Tuning a nanobody against a Suppressor of fused-like protein

The target is a Suppressor of fused-like domain-containing protein from Bacillaceae, and the sequence used here may cover just one domain of it. The site combines loops rich in proline and aromatic residues with a helical stretch bearing several acidic side chains.

Target sequence: MWPFKKRQKVSGSGAPVYKYESKETKFEGVRDYDFEAKEKFEHHIETYIGKINGVFHEIVSNLVHLDVYHVAPTPEKPFHTLVTHGMSDLAMDVPPGAEDWRFAELVCFLPKEYDISDDAFQDDRNYWPIGNLKFLARFPHEYNTWLAYGHTLQNGNPIQPFTSGTKLCASLLIPPTIVDGKFFSLKVRDDKNIFIYNVMPIYKEEMDYKMEHGVDNLCERFDLFGVNDIYNLNRMNTCK

Starting nanobody sequence: EVQLVESGGGLVQAGGSLRLSCVASGINARLNSMAWYRQPPGNERDWVATIMYRRTFYADSVKGRFTVSRDNAKNTLYLQMNSLEPEDTATYYCWDFSEVIWGQGTLVTVSS

Here is the predicted structure of the unmutated complex.
């Protein structure tokens, strides 16, 4: 009686088979076309925010190549800045009359104490600001729509907090308020202006208030309660 | 339904000043992000100025001469135009980002 050897999963245990999107990409043409736009965008960040210290790459995108640039805190700007690049390589699907607003990028500001190390970012509970930026930057292109001032997106369906220990559960797009206002817009060419929206995490009650009373009234409540652009998971709910 | 109504246009000599108003009216009318556009005769509509929350933004051609502002109590957007030039001749429109609504326009003519 001869022993029957079970086959090992040799190919299964060897390496994951990475399957890059095999579709013909226009990234080479877009990258070549937008190289000047990329240089102007990087210069814009360095002018109004500070030196770019790092880049978080997104490898998998069918429509755009998306990066998140990092600017580290300084004594004058004591916060981390995360800003998308690549969302504006494709025009958003805007309603008639909104054509001037079809190119956007996104920014968020984290406390200087926020742990942006590679080790800390292996935990999704800590990585969520980058994950949210990347999701929002793809959203208008994947859903054939647009993002602009005062727009809100809830986190998940049903709505869920962004991470443990907070009830912040939606994103609001507003102009950045803690940096020079000239950061908000960049003219690349006569037919391309890029608008850079601050992604502000908000509470459900604040989202409901904005839908009822408008974004400017919500922003007035933020001012009244001392709420600014810098992420704070335990900030006061201004509409509770 | 929200409606936008511009007023304050007219004939003015070069170097002069004019203040345009845009009133938001209708059921639940509220000012949101607002912009001024202009359409010179025979040309496309051009962006002029935008107000978003506490930030203002201007086209290069009007920067330093025009000021956008608003009075939320009156649901009114203003465009103060100073040092007017013949090239500023246009129909001026206000526009609301949230509703994607145009006003009906007010004509500004700047004579030499």
């Amino acid at each position: 009686m001869w022993p029957f050897k079970k086959r090992q999963k040799v190919s299964g245990s060897g390496a994951p088979v990475y399957k890059y999107e095999s579709k013909e990409t226009k990234f080479e043409g877009v990258r070549d076309y937008d190289f000047e736009a990329k240089e102007k965008f990087e210069h814009h960040i360095e002018t109004y925010i500070g030196k770019i210290n790092g880049v978080f790459h997104e490898i998998v995108s069918n429509l755009v190549h998306l990066d998140v640039y990092h600017v580290a805190p300084t004594p004058e700007k004591p916060f981390h800045t995360l800003v998308t690049h690549g969302m504006s390589d494709l025009a958003m699907d805007v309603p008639p009359g909104a054509e001037d607003w079809r190119f956007a990028e996104l920014v968020c500001f984290l406390p200087k104490e926020y742990d942006i190390s590679d080790d800390a970012f292996q935990d999704d509970r800590n990585y969520w600001p980058i994950g949210n930026l990347k999701f929002l930057a793809r959203f208008p292109h994947e859903y054939n729509t647009w993002l602009a001032y005062g727009h809100t997106l809830q986190n998940g369906n049903p709505i869920q907090p962004f991470t443990s220990g907070t009830k912040l559960c939606a994103s609001l797009l507003i102009p950045p308020t803690i940096v020079d206002g000239k950061f908000f817009s960049l003219k690349v060419r006569d037919d391309k202006n890029i608008f850079i929206y601050n992604v502000m995490p908000i509470y459900k009650e604040e989202m409901d208030y904005k839908m009822e009373h408008g974004v400017d009234n919500l922003c007035e409540r933020f001012d009244l309660f001392g709420v600014n652009d810098i992420y704070n998971l335990n900030r006061m709910n201004t509409c509770k | 339904e929200v409606q936008l109504v511009e007023s304050g246009g007219g004939l003015v000599q070069a170097g002069g000043s004019l203040r345009l108003s845009c009133v938001a009216s209708g059921i639940n009318a509220r000012l949101n992000s607002m912009a001024w556009y202009r359409q010179p005769p025979g040309n496309e509509r051009d962006w002029v100025a935008t107000i978003m929350y506490r930030r203002t933004f201007y086209a290069d051609s009007v920067k330093g001469r025009f000021t956008v502002s608003r009075d939320n109590a009156k649901n009114t957007l203003y465009l103060q135009m100073n040092s007017l030039e013949p090239e500023d001749t246009a129909t001026y429109y206000c526009w609301d980002f949230s509703e994607v609504i145009w006003g009906q326009g007010t004509l500004v003519t700047v004579s030499s």

Residues are numbered sequentially along each chain, with no antibody numbering scheme. Every structure and every verdict on binding here comes from computation rather than experiment.

At the start, the binder's CDR3 lies against target Pro95, Gly97, Ala98 and Trp101. Its CDR2 reaches from target Trp101 and Tyr149 to Pro175, Phe184 and Asp223, while CDR1 meets target His213 and Tyr149. Each variant is made from the running best, initially this starting design.

What does Arg30→Lys do in the binder's CDR1? The modelled interaction stays about level, and the starting design is kept. Arginine rests against target His213, whereas lysine only grazes target Met211 and Glu212. The His213 contact therefore seems to contribute little, at least when the positive charge is preserved.

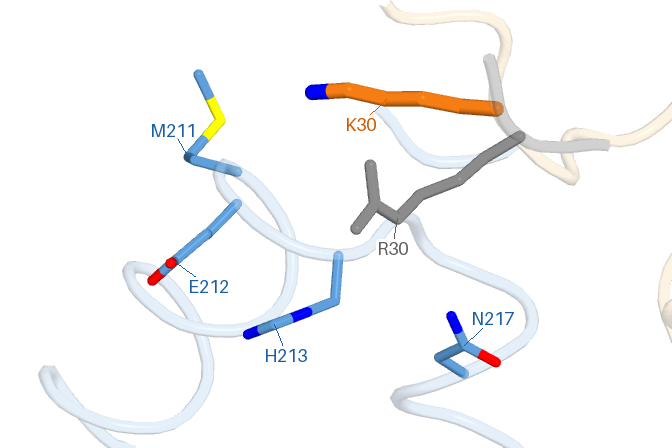
Arg30→Lys is shown with the old side chain in gray, the new one in orange, and target Met211, Glu212, His213 and Asn217 in blue. Dashes in these pictures mark polar contacts in a single prediction; the text follows the consensus of the predictions, so the two can differ.

How does Arg55→Trp fare in CDR2? The modelled interaction gets much stronger, and this variant becomes the running best. Arginine hydrogen-bonds to the backbone of target Pro176, Thr177 and Val179. Tryptophan gives up those bonds and lies against target Ile174, Pro175, Thr177 and Cys219. Covering this largely nonpolar patch with a broad ring is probably worth more than hydrogen bonds for which water competes.

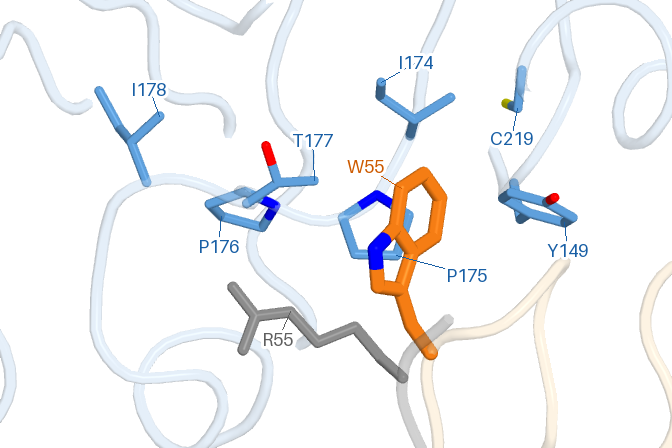
Arg55→Trp is shown with target Ile174, Pro175, Thr177 and Cys219.

What about Asn32→Leu in CDR1? The calculation is indifferent, so asparagine stays. It skims target Gly214, Val215 and Asp216, while leucine finds no lasting partner. Binder Trp95 gains a hydrogen bond to the backbone of target Gly97, but no net benefit follows.

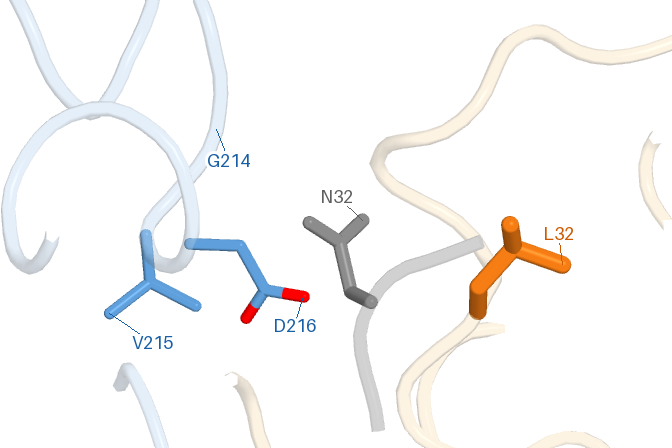
Asn32→Leu is shown beside target Gly214, Val215 and Asp216.

In CDR3, what follows from Phe97→Leu? Predicted binding hardly moves, and the mutation is dropped. Phenylalanine touches target Trp101, Trp146 and Ala148, and leucine keeps both tryptophans while losing the alanine. Apparently this aromatic corner of the target does not need an aromatic partner.

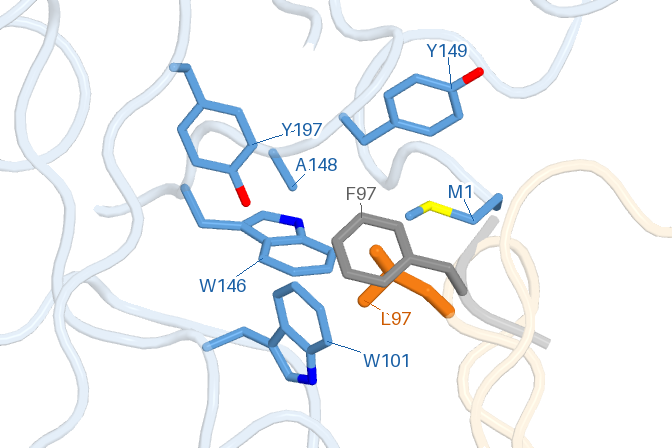
Phe97→Leu is shown with target Trp101, Trp146, Ala148 and Tyr149.

And Phe97→Met at the same position? This variant is favored by the calculation and becomes the running best. Of the target residues that phenylalanine touches, methionine keeps only Trp101, while elsewhere binder Arg30 gains a hydrogen bond to the backbone of target His213. A flexible, unbranched chain may settle against Trp101 more comfortably than a ring or a branched leucine, though the contacts alone do not explain the gain.

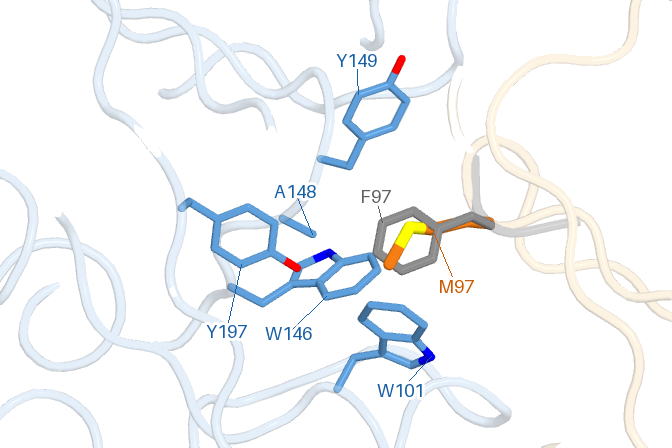
Phe97→Met is shown with target Trp101, Trp146, Ala148 and Tyr149.

What happens with Trp55→Tyr, exchanging one aromatic for another in CDR2? The modelled interaction gets weaker, so tryptophan remains. Tyrosine still meets target Pro175 and Thr177 but no longer reaches Ile174 or Cys219. Together with the arginine comparison, this suggests that the position rewards a nonpolar surface wide enough to span the whole patch.

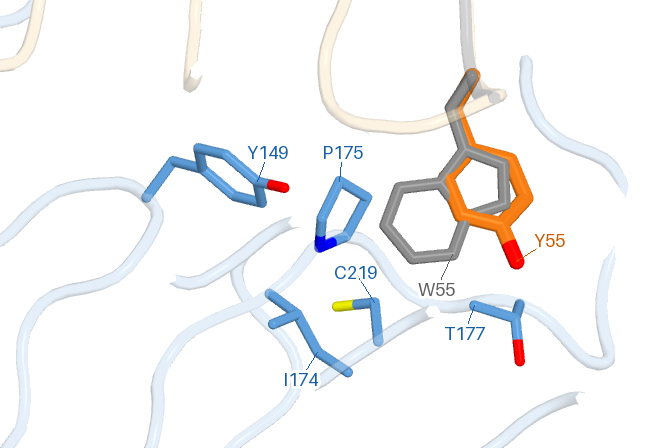
Trp55→Tyr is shown with target Ile174, Pro175, Thr177 and Cys219.

How does Thr50→Asp + Arg54→Tyr + Met97→Phe turn out, across CDR2 and CDR3? It is heavily disfavored by the calculation, and none of it is kept. Asp50 touches target Trp101 as threonine does, but puts a charge against the ring, where shedding water may be costly. Tyr54 replaces a salt bridge to target Asp223 with a glancing contact. Phe97 adds target Trp146 to its Trp101 contact, yet reverses an earlier gain. Each mutation could hurt, and this variant cannot divide the loss among them.

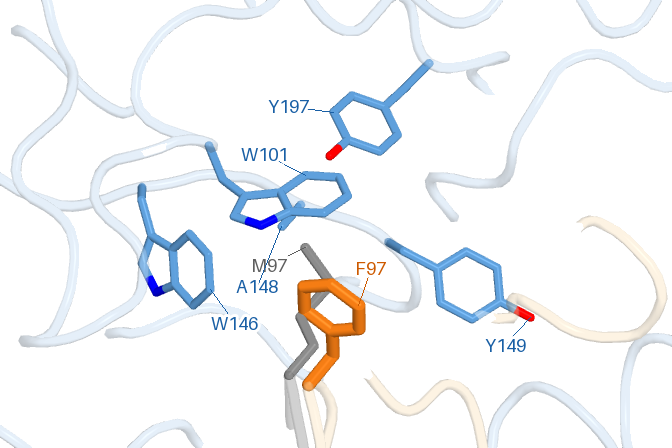
Met97→Phe is shown with target Trp101, Trp146, Ala148 and Tyr149.

What comes of Met52→Leu + Arg54→Lys + Phe57→Tyr, all in CDR2? The modelled interaction gets stronger, and all three pass into the running best. Leu52 lets go of target Trp101 while holding Tyr149, Pro175 and Phe184. Lys54 preserves the salt bridge to target Asp223, and Tyr57 adds target Gly181 to the ring's contacts with Pro175 and Phe184.

CDR3 responds too: binder Trp95 hydrogen-bonds to the backbone of target Gly97, and binder Val100 picks up target Ala98 and Trp146. These conservative changes may let the whole nanobody seat better, but no single one can take the credit.

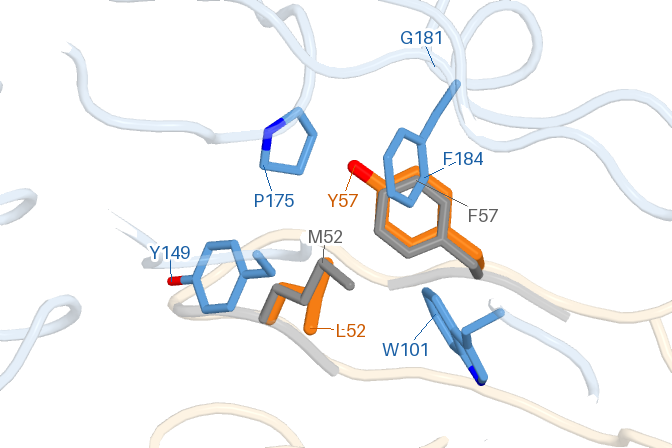
Met52→Leu + Phe57→Tyr is shown with target Trp101, Tyr149, Pro175, Gly181 and Phe184.

Staying in CDR2, what is the effect of Tyr53→Val? The modelled interaction gets far weaker, and tyrosine is retained. Its ring lies along target Asp216, Cys219, Glu220 and Asp223, and it hydrogen-bonds to Asp223. With valine, the binder cannot be placed reliably, so there are no new contacts to interpret. A short, branched side chain presumably cannot cover this length of helix.

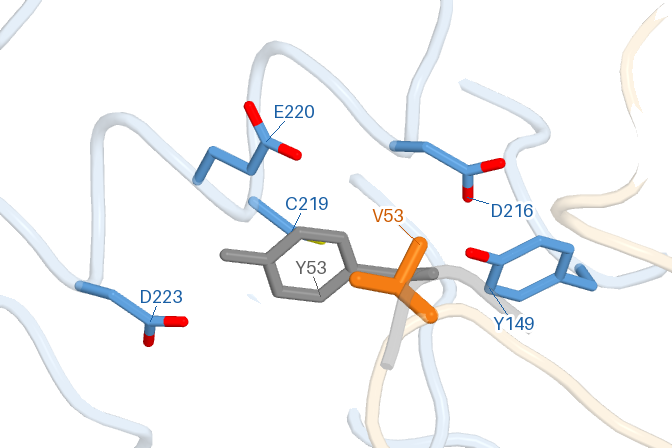
Tyr53→Val is shown with target Asp216, Cys219, Glu220 and Asp223.

What if CDR1 takes on a negative charge through Asn32→Asp? The calculation shows no clear preference, and the running best stands. Where asparagine makes only faint contact, aspartate sits against target Val215 and Asp216 and hydrogen-bonds to the Val215 backbone. Repulsion from Asp216 may cancel that benefit. So may losses elsewhere: binder Tyr37 loses its hydrogen bond to target Trp101, and binder Leu52 and Trp55 part from target Pro175 and Ile174, respectively.

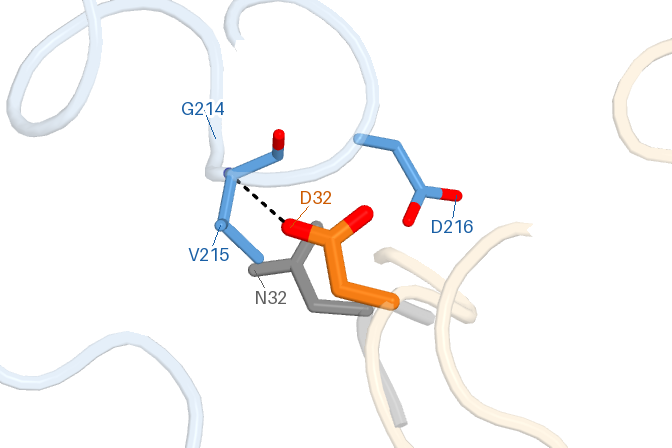
Asn32→Asp is shown beside target Gly214, Val215 and Asp216.

How does a ring do there, with Asn32→Tyr? The modelled interaction is essentially unchanged, and asparagine again stays. Tyrosine turns a light touch on target Asp216 into a firmer one, and binder Met97 gains contact with target Tyr149. Added contact, then, need not mean stronger predicted binding.

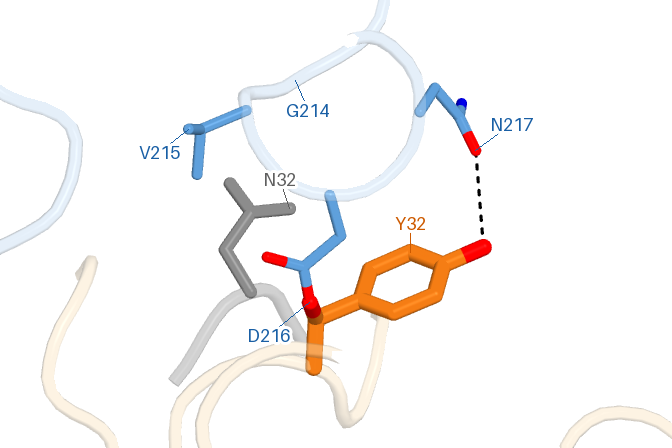
Asn32→Tyr is shown beside target Gly214, Val215, Asp216 and Asn217.

Next door in CDR1, what does Leu31→Phe bring? It is disfavored by the calculation and set aside. Both side chains merely brush target Asp216, so local contacts do not explain the result. Farther away, binder Trp55 loses target Ile174 and binder Tyr57 loses target Gly181, which hints that the bulkier residue shifts how the loops sit.

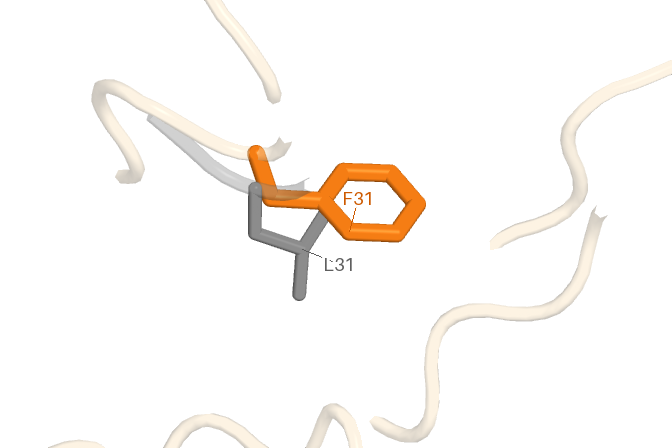
Leu31→Phe is shown with no target residue near enough to be drawn.

What happens when Ser33→Gly removes a CDR1 side chain? The calculation favors it, making this variant the running best. Serine rests against target Tyr149, whereas glycine only skirts Tyr149 and Asp216. The gains appear at other positions: binder Asn32 hydrogen-bonds to the backbone of target Asp216, and binder Met97 reaches Tyr149. Glycine plausibly supplies room or backbone freedom that lets nearby residues settle closer.

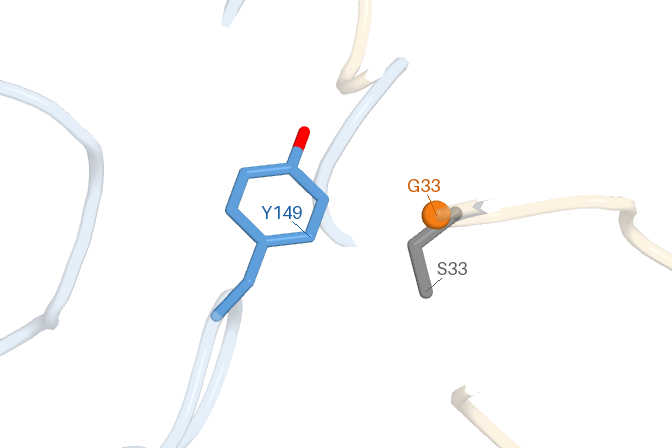
Ser33→Gly is shown beside target Tyr149.

With glycine now beside it, how does Asn32→Asp behave? Predicted binding is much the same, so the mutation is not adopted. Asparagine now lies against target Val215 and Asp216 and bonds to the Asp216 backbone. Aspartate adds contact with target Gly214 and bonds to the Val215 backbone instead, but again brings its charge near Asp216. The effects seem to balance in both backgrounds.

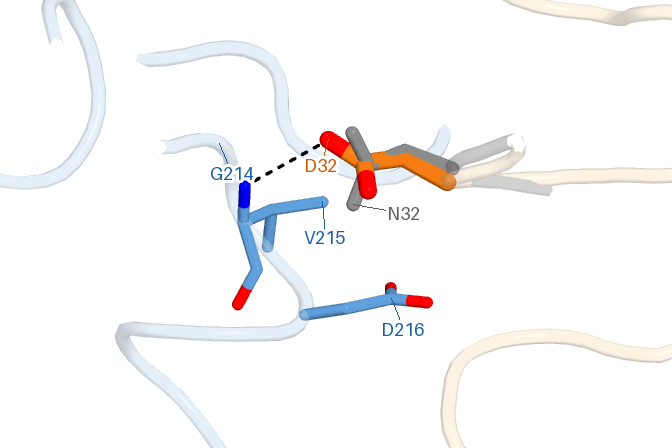
Asn32→Asp is shown with target Gly214, Val215 and Asp216.

Back in CDR2, where does Leu52→Val lead? The modelled interaction gets weaker, and leucine keeps its place. Valine maintains contact with target Tyr149 and Pro175 but falls short of Phe184, which both leucine and the original methionine touch. Being hydrophobic is probably not enough here without that reach.

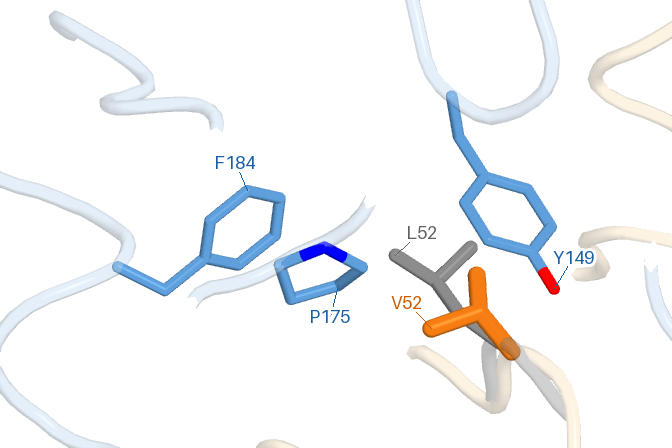
Leu52→Val is shown with target Tyr149, Pro175 and Phe184.

What does a positive charge from Thr56→Lys do in the same loop? It makes no appreciable difference to the calculation, and threonine stays. Neither residue holds a persistent contact with the target, even though the binder's Trp55 and Tyr57 on either side both do.

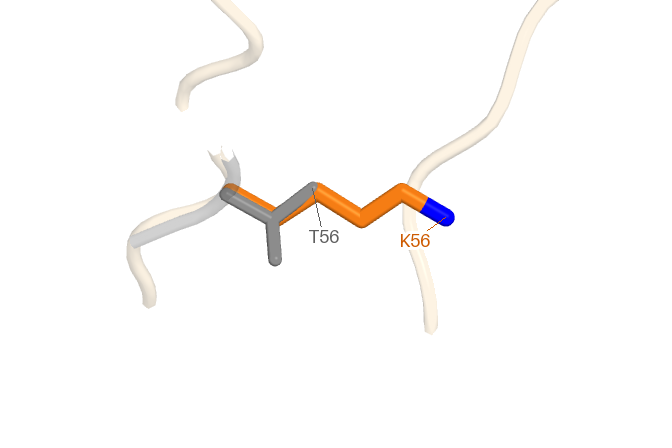
Thr56→Lys is shown with no target residue close enough to appear.

How does Arg30→His + Asn32→Glu + Tyr53→Phe compare, across CDR1 and CDR2? The modelled interaction holds about steady, leaving the running best in place. His30 stays against target His213 and Gly214, with its hydrogen bond going to the backbone of Gly214 rather than Glu212. Glu32 adds contact with target Gly214 and bonds to the backbone of Val215 as well as Asp216, but brings like charges together at Asp216.

Phe53 loses the hydrogen bond to target Asp223 while keeping the contacts along the helix and the backbone hydrogen bond to target Tyr149. Set beside the valine result, this suggests that the ring matters more than its hydroxyl, although the accompanying mutations could mask a loss. So could new contacts from binder Met97 to target Ala148 and from binder Trp102 to the backbone of target Gly97.

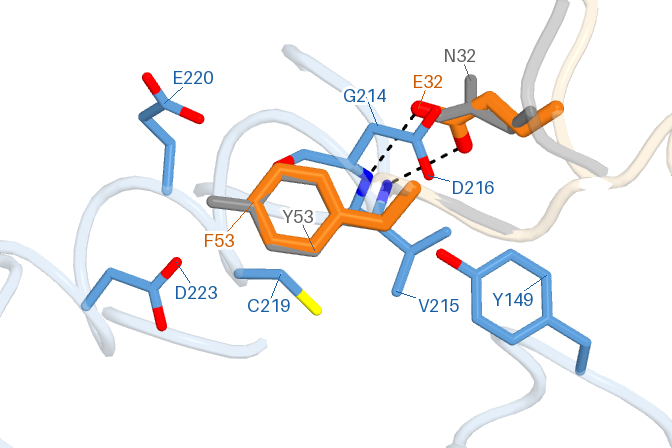
Tyr53→Phe + Asn32→Glu is shown with target Tyr149, Val215, Asp216, Cys219, Glu220 and Asp223.

The best design overall carries Ser33→Gly + Met52→Leu + Arg54→Lys + Arg55→Trp + Phe57→Tyr + Phe97→Met. Its modelled interaction is far stronger than that of the starting nanobody, and its interface is predicted with confidence.

Final nanobody sequence: EVQLVESGGGLVQAGGSLRLSCVASGINARLNGMAWYRQPPGNERDWVATILYKWTYYADSVKGRFTVSRDNAKNTLYLQMNSLEPEDTATYYCWDMSEVIWGQGTLVTVSS

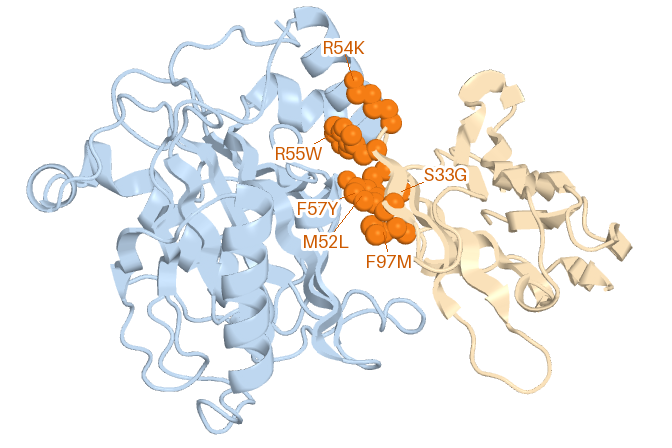
The whole final complex is shown with the target in pale blue, the binder in pale orange, and the side chains that differ from the start as orange spheres.

What, then, does this target want from a binder? The predictions favor a CDR2 that covers the nonpolar surface around target Pro175. Tryptophan at binder position 55 gives the largest gain, spanning target Ile174 to Cys219. Around it, the favored arrangement has a hydrophobic residue at 52 long enough to reach target Phe184, an aromatic ring at 53 along the acidic helix, a positive charge at 54 facing target Asp223, and an aromatic at 57.

Around target Trp101, the predictions prefer methionine at binder position 97, alongside Thr50 and Trp95, with Val100 on the neighboring loop surface. In CDR1 they prefer glycine at 33, while the substitutions tried at 30 and 32, like that at 56 in CDR2, bring no net change. The binder's framework also takes part, pairing Tyr37 with target Asp100 and Arg70 with target Asp216, though neither position is varied.

The predictions argue against shrinking binder positions 52 or 53 to valine, replacing Trp55 with tyrosine, or enlarging Leu31 to phenylalanine. They also disfavor the combination of an acid at 50, a lost salt bridge at 54 and phenylalanine at 97.